User: The target is a bacterial Fe2OG dioxygenase domain-containing protein: MHQISNCVYAHDDLLQWDIPTKRLPNPYHDFPYMLIKGVLTPQECRVITSFVCDAKEHHTASLRGGDVDVQVRKTDIYTLPREYISLYETRFDALRQKIESFFSLSLTRSTPLQVLGYNEGAFYLKHADDSSELRDHEGNTAGYVCVAPSRKLSTVLFANDAFEGGELLFNYLCDEQAHPIKIQPKAGDMLVFLSNPYFAHEVLPVTKGFRLSLVAWHDALI

The starting design is an 85-residue minibinder: STTYILNFDSPDGDITEVEITIDDGKVTVQLVQEDPSVELLEPEILQQVEGEDTTEIELKLPVAFLDEDGEEVEVQIPYLNFDES

The two are predicted to dock like this:
């Protein structure tokens, strides 16, 4: 493993792959990502989560008899009222300069806010947000192929935390003792990281309850 | 022949798998599972150099993700470089 910040190391597998979008923040930071606490209040999180849970119950009733195994393994996407989208946008805009300074970039276009729900048993397989994983015929990772070269930054706002499991695992990052870097969701916190394969990640299975996150991806000038 | 799986993070919150097969310098691309929300567009061969024991193929593979009305939501365009020997 090789060190990329004061507290974080990356797997040497990354050194074997051609990663044209490879970029790391200032190596003298403690962590190569931001975990911004309390971007939404607990009450704001409860309001958003309750809205989605009500919509979830109506949606599930209309889809009875569908492919249950497929739904258990993937996220569901929801819509939010414009007022909750605007609330998120206002809070993100207030953080923009701090985020830009941390990563030394100028944000340009952002995707529409994606509202992702994980039912009990749901997970999300390892992926990088700007690249596709290339696997050989034996199932081994042969590398990553950039598909969204303008996509520089990923933001994940955790809208709730009353569930078990569902940690965000950085697949190629570890601490000095080689323990994997896992982010435990806390309602109202925003995780911000670069979208290249150094920050490939998965969501571990939600073992109990429902996990809700608000996700966006951002282009940037460097 | 050589076969690769390329994974895409689709806009509907799922992983889309595309199979790429290289056989005697020919590239075949297909979905691992049929998905009406995914359209494989025509691959763009940028360069193909054939040697005695090797073939190098450089290409773009556009993959379109569609909504329920068949409108493009997103197009992802991996740039691929294969070296067959």
């Amino acid at each position: 493993m090789h060190q990329i910040s004061n507290c974080v190391y990356a797997h040497d597998d990354l050194l074997q792959w051609d990663i044209p979008t490879k970029r790391l923040p200032n190596p003298y930071h403690d962590f190569p990502y931001m975990l911004i606490k309390g971007v939404l209040t607990p009450q704001e999180c409860r309001v958003i989560t309750s809205f989605v849970c009500d919509a979830k119950e109506h949606h599930t009733a209309s889809l009875r008899g569908g492919d249950v195994d497929v739904q258990v393994r993937k996220t569901d996407i929801y819509t939010l009222p414009r007022e909750y989208i605007s609330l998120y946008e206002t809070r993100f805009d207030a953080l923009r300069q701090k985020i830009e300074s941390f990563f030394s970039l100028s944000l340009t276009r952002s995707t529409p806010l994606q509202v992702l729900g994980y039912n009990e048993g749901a997970f999300y397989l390892k992926h990088a947000d700007d690249s596709s994983e290339l696997r050989d015929h034996e199932g081994n990772t042969a590398g990553y192929v950039c598909v969204a070269p303008s996509r520089k930054l990923s933001t994940v706002l955790f809208a709730n935390d009353a569930f078990e499991g569902g940690e965000l695992l950085f697949n190629y990052l570890c601490d000095e003792q080689a323990h994997p870097i896992k982010i435990q969701p806390k309602a109202g916190d925003m995780l911000v990281f670069l979208s290249n394969p150094y920050f490939a990640h998965e969501v571990l299975p939600v073992t109990k309850g429902f996990r809700l996150s608000l996700v966006a991806w951002h282009d940037a000038l460097i | 022949s050589t076969t690769y799986i390329l994974n895409f993070d689709s806009p509907d919150g799922d992983i889309t798998e595309v199979e790429i097969t290289i056989d005697d310098g020919k590239v075949t691309v297909q979905l691992v599972q049929e998905d009406p929300s995914v359209e494989l567009l025509e691959p763009e061969i940028l360069q193909q150099v054939e040697g005695e024991d090797t073939t190098e193929i450089e290409l773009k593979l556009p993959v379109a993700f569609l909504d329920e009305d068949g409108e493009e939501v997103e197009v992802q365009i991996p740039y691929l470089n294969f070296d067959e020997s």

What is the site like?

Advisor: It centres on a target strand running from S131 to R135, with nearby loops bearing Y124, H127, D129, H137 and V147. All structures and binding outcomes here are predicted, not measured.

User: Taking that design as the parent sequence, what does I5R do?

Advisor: Binder I5, in strand 1, shares a backbone hydrogen bond with target R135. The edit is predicted to diminish binding. The mutant has no reliable placement, though repulsion between the new arginine and target R135 is a plausible cause.

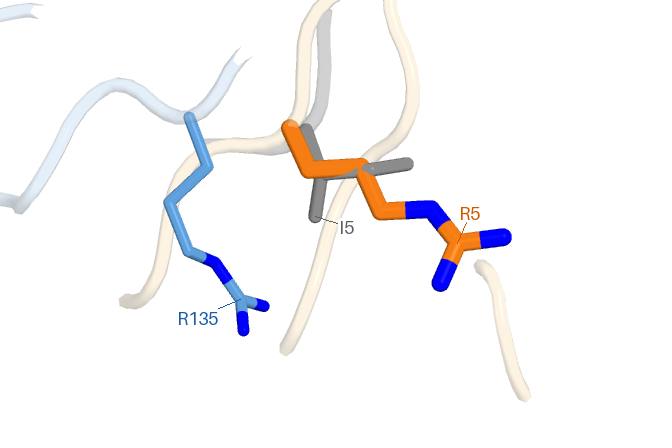
I5R beside target R135, with the old side chain gray, the new one orange and the target blue. The close-ups each come from a single predicted structure, whose polar contacts are dashed; only those that persist from model to model count as bonds in the text.

User: What about Y4F, D12A, E17V and E74V together?

Advisor: Binder Y4 rests on target L134, binder D12 grazes target T75 and I77, and neither glutamate makes a lasting contact. This set is predicted to be severely damaging. No clear pose emerges, and no single edit can be blamed.

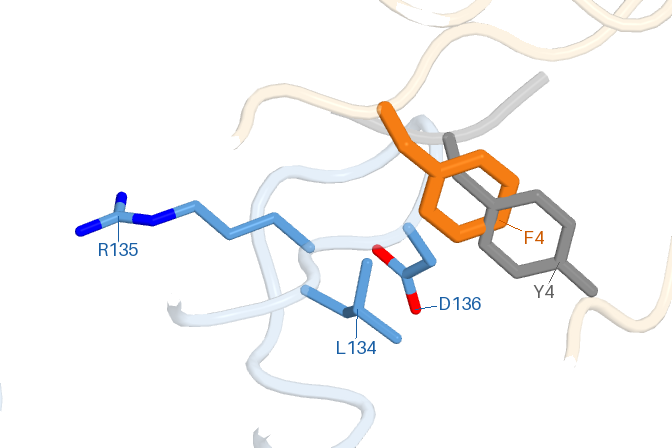
Y4F with target L134, R135 and D136.

User: And F8W?

Advisor: Binder F8, in strand 1, brushes target S132 and V147. Tryptophan is predicted to destabilize the complex greatly. Its placement is uncertain, but the larger ring may not fit beside the paired strands.

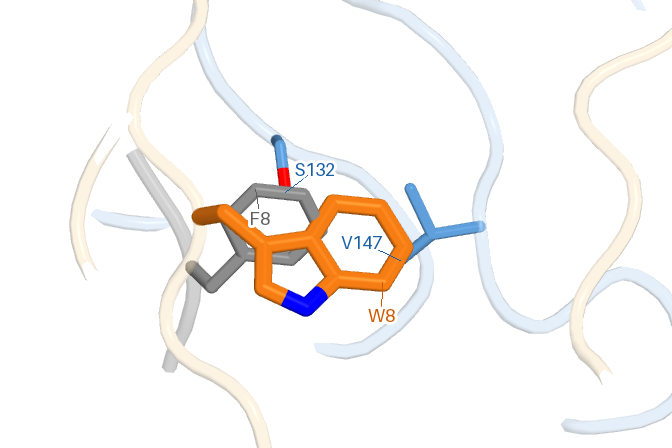
F8W with target S132 and V147.

User: How does D14F fare?

Advisor: Binder D14, in strand 2, lies against target K74 and has a backbone hydrogen bond to target Y124. The edit is predicted to be damaging. There is no dependable pose to explain why, although a bulky ring may suit this polar spot poorly.

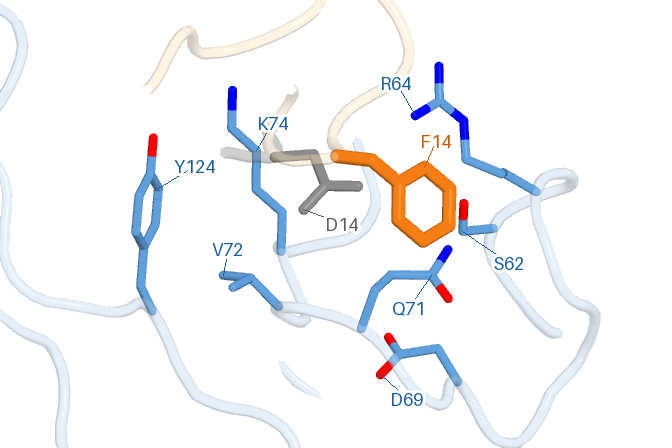
D14F with target residues including V72, K74 and Y124.

User: What happens with D9L?

Advisor: Binder D9, in strand 1, touches target Y124 and H127, hydrogen-bonds to that tyrosine and sits near target D129. Leucine is predicted to boost binding, so this mutant becomes the parent sequence. It loses the hydrogen bond but still meets both rings, while binder I5 and D12 settle against target R135 and I77, respectively. Removing a negative charge beside target D129 probably outweighs the lost bond.

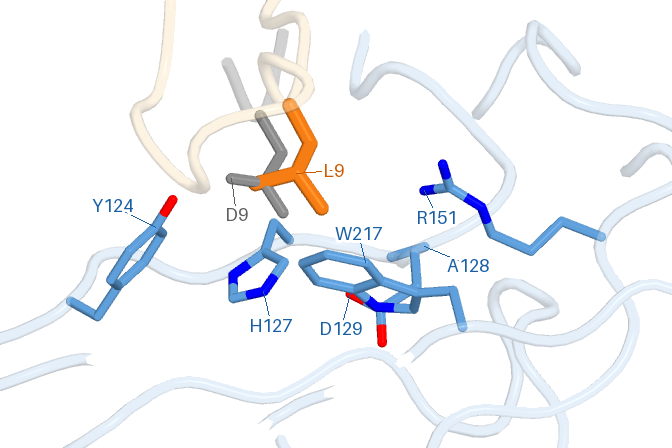
D9L with target residues including Y124, H127 and D129.

User: Suppose Y4F, F8Y, L9H and I77L are added?

Advisor: Binder Y4 contacts target L134, binder F8 target V147, and binder L9 target Y124 and H127; binder I77 skims target C146 and V147. The combination is predicted to diminish binding. The new Y8 and H9 keep the same partners, F4 adds target R135 and D136, and L77 loses touch. Those contacts do not clearly explain the decline.

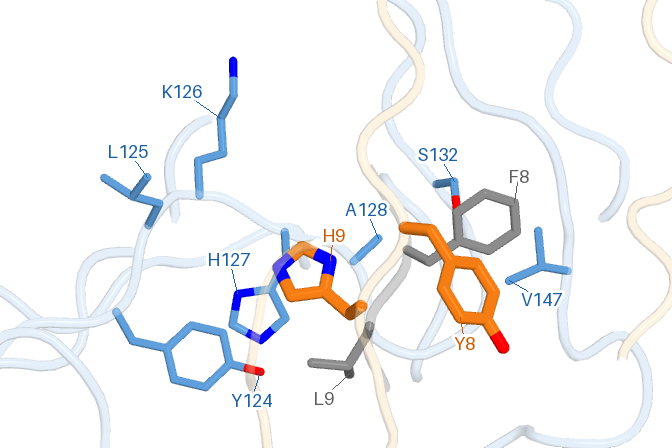
L9H and F8Y with target residues including Y124, H127 and V147.

User: What does D14E do?

Advisor: In the current parent sequence, D14 has no persistent target contact. Lengthening it is predicted to destabilize the complex, even though glutamate reaches target K74. Both replacements here are larger than aspartate, so a short side chain may fit better.

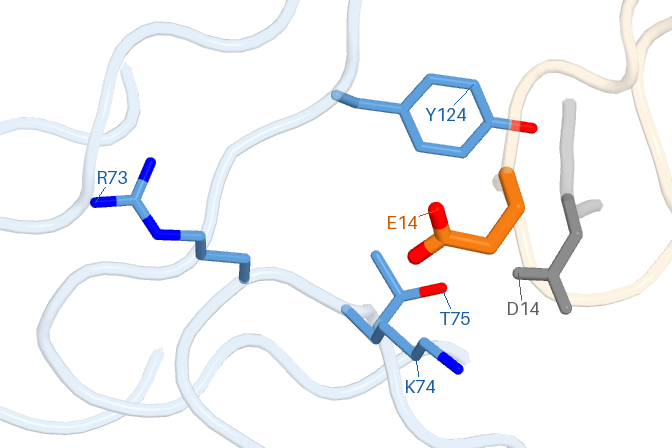
D14E with target R73, K74, T75 and Y124.

User: And E17P?

Advisor: Binder E17, in strand 2, now forms a salt bridge with target R135. Proline is predicted to be advantageous and joins the parent sequence. It only grazes target V72, and the pose shifts. Binder L9 leaves target Y124 for S131 and gains a backbone hydrogen bond to target S132, while binder N7 loses its own. Binder P11 gains one to target R151, and binder I5 stops leaning on target R135. Proline usually disrupts strands, so the benefit may come indirectly from this repositioning.

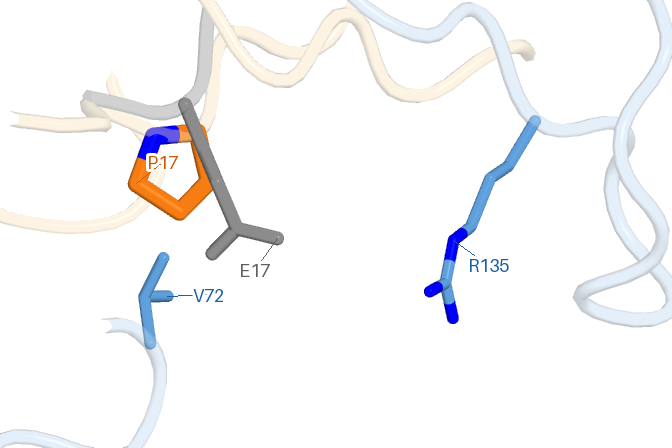
E17P with target V72 and R135.

User: How about V75W?

Advisor: Binder V75, in strand 8, sits against target V147. The edit is predicted to diminish binding sharply. No trustworthy pose remains, perhaps because tryptophan overfills a space suited to valine.

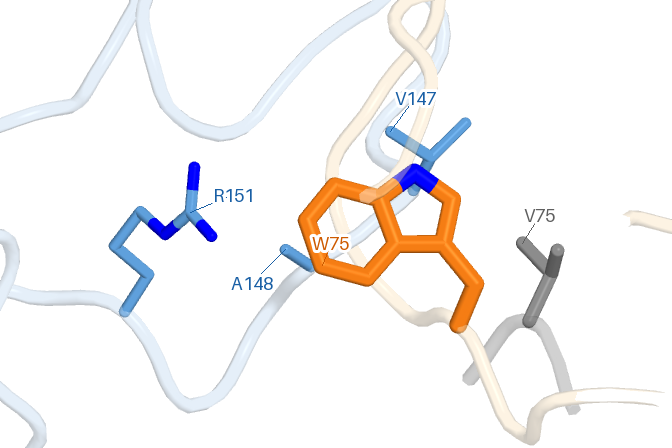
V75W laid onto the earlier design's pose, with target V147, A148 and R151.

User: What comes of D12E?

Advisor: Binder D12, in a loop, makes backbone hydrogen bonds to target R73 and Q114. Glutamate is predicted to be highly damaging, and the mutant cannot be placed reliably. Since the charge is unchanged, the extra length may disturb the loop or its fit.

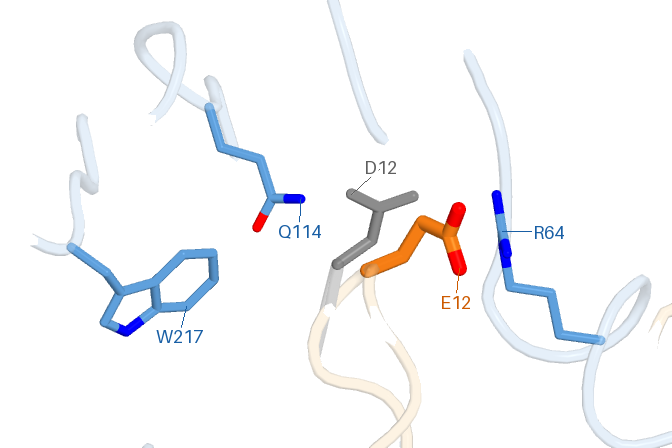
D12E laid onto the earlier design's pose, with target R64, Q114 and W217.

User: And D83T?

Advisor: Binder D83, in strand 9, has no regular partner on the target. Threonine is predicted to stabilize the complex and enters the parent sequence. It has no partner either, but binder Q76 gains target A148 and binder I77 gains target V147, while binder Y4 loses target D136. The effect is presumably indirect.

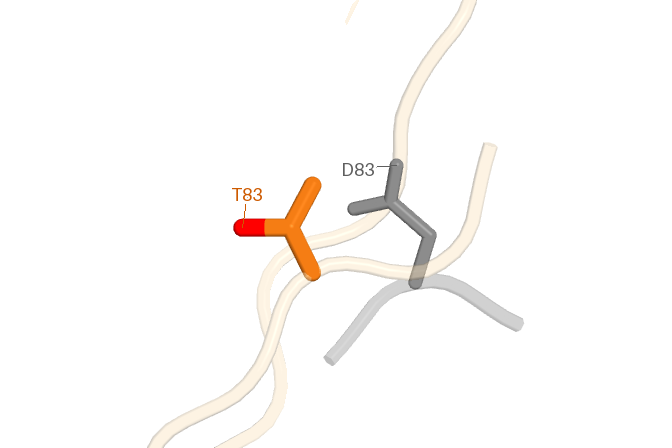
D83T, with the old binder laid onto the new pose and no target residue close enough to draw.

User: What about I5E, L6P, E68H and I77M?

Advisor: Binder I5 pairs with the backbone of target R135, and binder L6 lies on target S132 and L134. In the binder's loops, I77 meets target V147 and P149, while E68 makes no lasting contact. Together the edits are predicted to destabilize the complex severely. The pose is different: E5, P6 and H68 hold no steady contact, and M77 merely brushes target V72 and S132. Proline may break the pairing of strand 1, though its effect is not isolated.

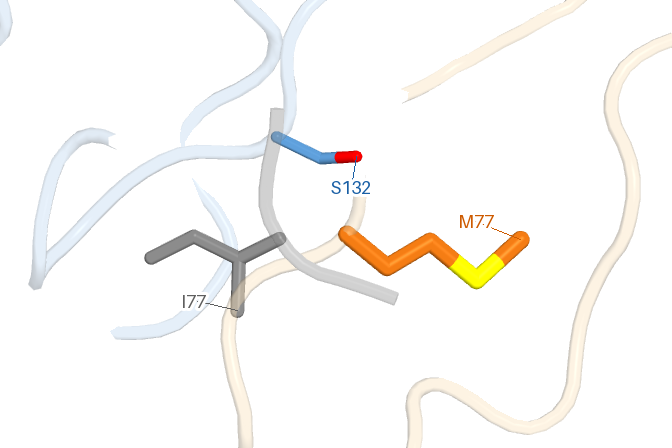
I77M with target S132, the old binder laid onto the new pose.

User: How do N7D, E74A, I77V and F82L fare?

Advisor: Binder N7 hydrogen-bonds to target E133 through both backbone and side chain. Binder I77 touches target V147 and P149, binder F82 touches target L134, and binder E74 has no steady partner. This mutant is predicted to diminish binding greatly.

The new D7 keeps the backbone pairing, bonds to target S132 and forms a salt bridge with target R135, but puts a negative charge beside target E133. Binder V77 loses contact, A74 has none and L82 keeps its partner. Despite some added packing elsewhere, binder L9 and P11 lose their backbone bonds to the target. Charge repulsion may contribute, but the edits cannot be separated.

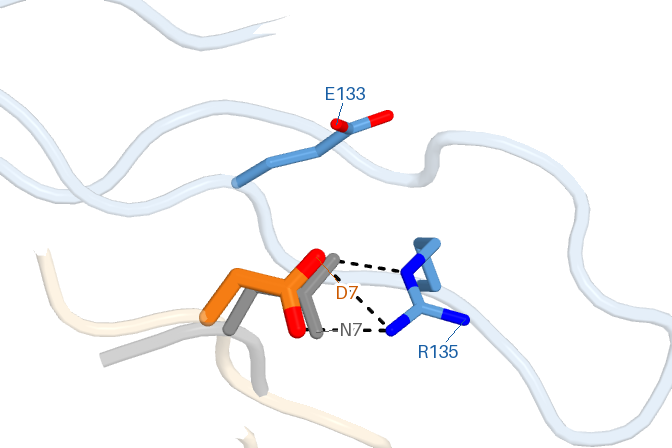
N7D with target E133 and R135.

User: And L6V, L9I, D12S and I77L?

Advisor: Binder L6 contacts target S132 and L134, and binder L9 lies against target D129 and S131 while bonding to S132. Binder D12 has a backbone bond to target Q114, and binder I77 meets target V147 and P149. The set is predicted to be very damaging and yields no convincing pose. The cause is unresolved, but even similar hydrophobic side chains branch differently, which could spoil a close fit.

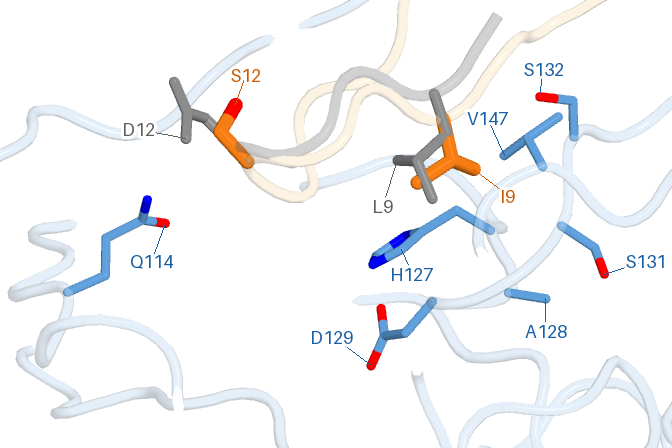
L9I and D12S with target residues including Q114, D129 and S131.

User: What about T3Q, F8V, D12N and F82L?

Advisor: Binder T3 and D12 make backbone hydrogen bonds to target H137 and Q114, respectively. Binder F8 skims target S132, and binder F82 rests on target L134. These edits are predicted to boost binding, and all pass into the parent sequence. Each new residue keeps the old contact. Binder Y4 regains target D136, while binder Q76 loses target A148, P149 and S150. The contacts do not explain the gain or single out an edit.

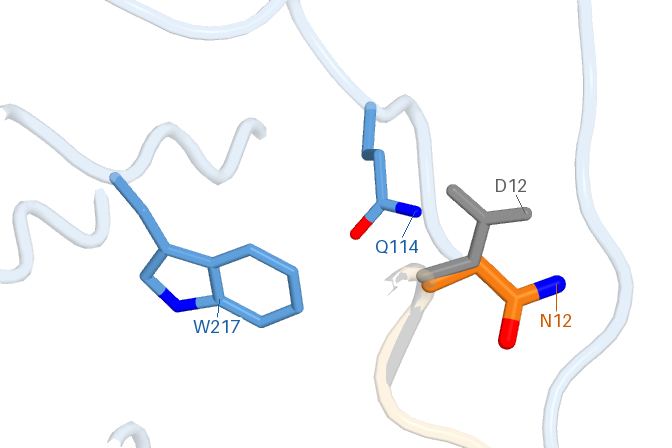
D12N with target Q114 and W217.

User: Which design comes out best overall?

Advisor: The one carrying T3Q, F8V, D9L, D12N, E17P, F82L and D83T, which together are predicted to stabilize the complex greatly relative to the start: STQYILNVLSPNGDITPVEITIDDGKVTVQLVQEDPSVELLEPEILQQVEGEDTTEIELKLPVAFLDEDGEEVEVQIPYLNLTES

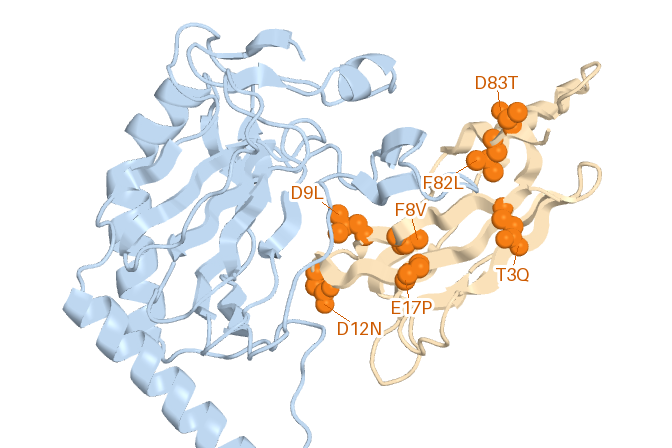
The whole final complex, with the target pale blue, the binder pale orange and side chains that differ from the start as orange spheres.

User: So what does this target want from a binder?

Advisor: The predictions favor a binder strand whose positions 3, 5 and 7 pair with the backbones of target H137, R135 and E133. Along it, they favor isoleucine at 5, neutral asparagine at 7, and leucine over aspartate at 9, beside target D129. Binder Y4, L6 and L82 supply hydrophobic cover for target L134. Binder I15 lies against target Y124, L125 and H127, and binder Q76, P78 and L80 cover target V145 and V147.

The binder's loop at 11 and 12 adds backbone bonds to target R151 and Q114, and seems to suit a side chain the size of aspartate or asparagine at 12. Proline at 17 and threonine at 83 are also favored, probably indirectly.

The predictions argue against arginine at binder position 5, tryptophan at 8 or 75, glutamate at 12 and larger residues at 14. Proline at 6 and aspartate at 7 also look risky, though that evidence comes only from combined edits.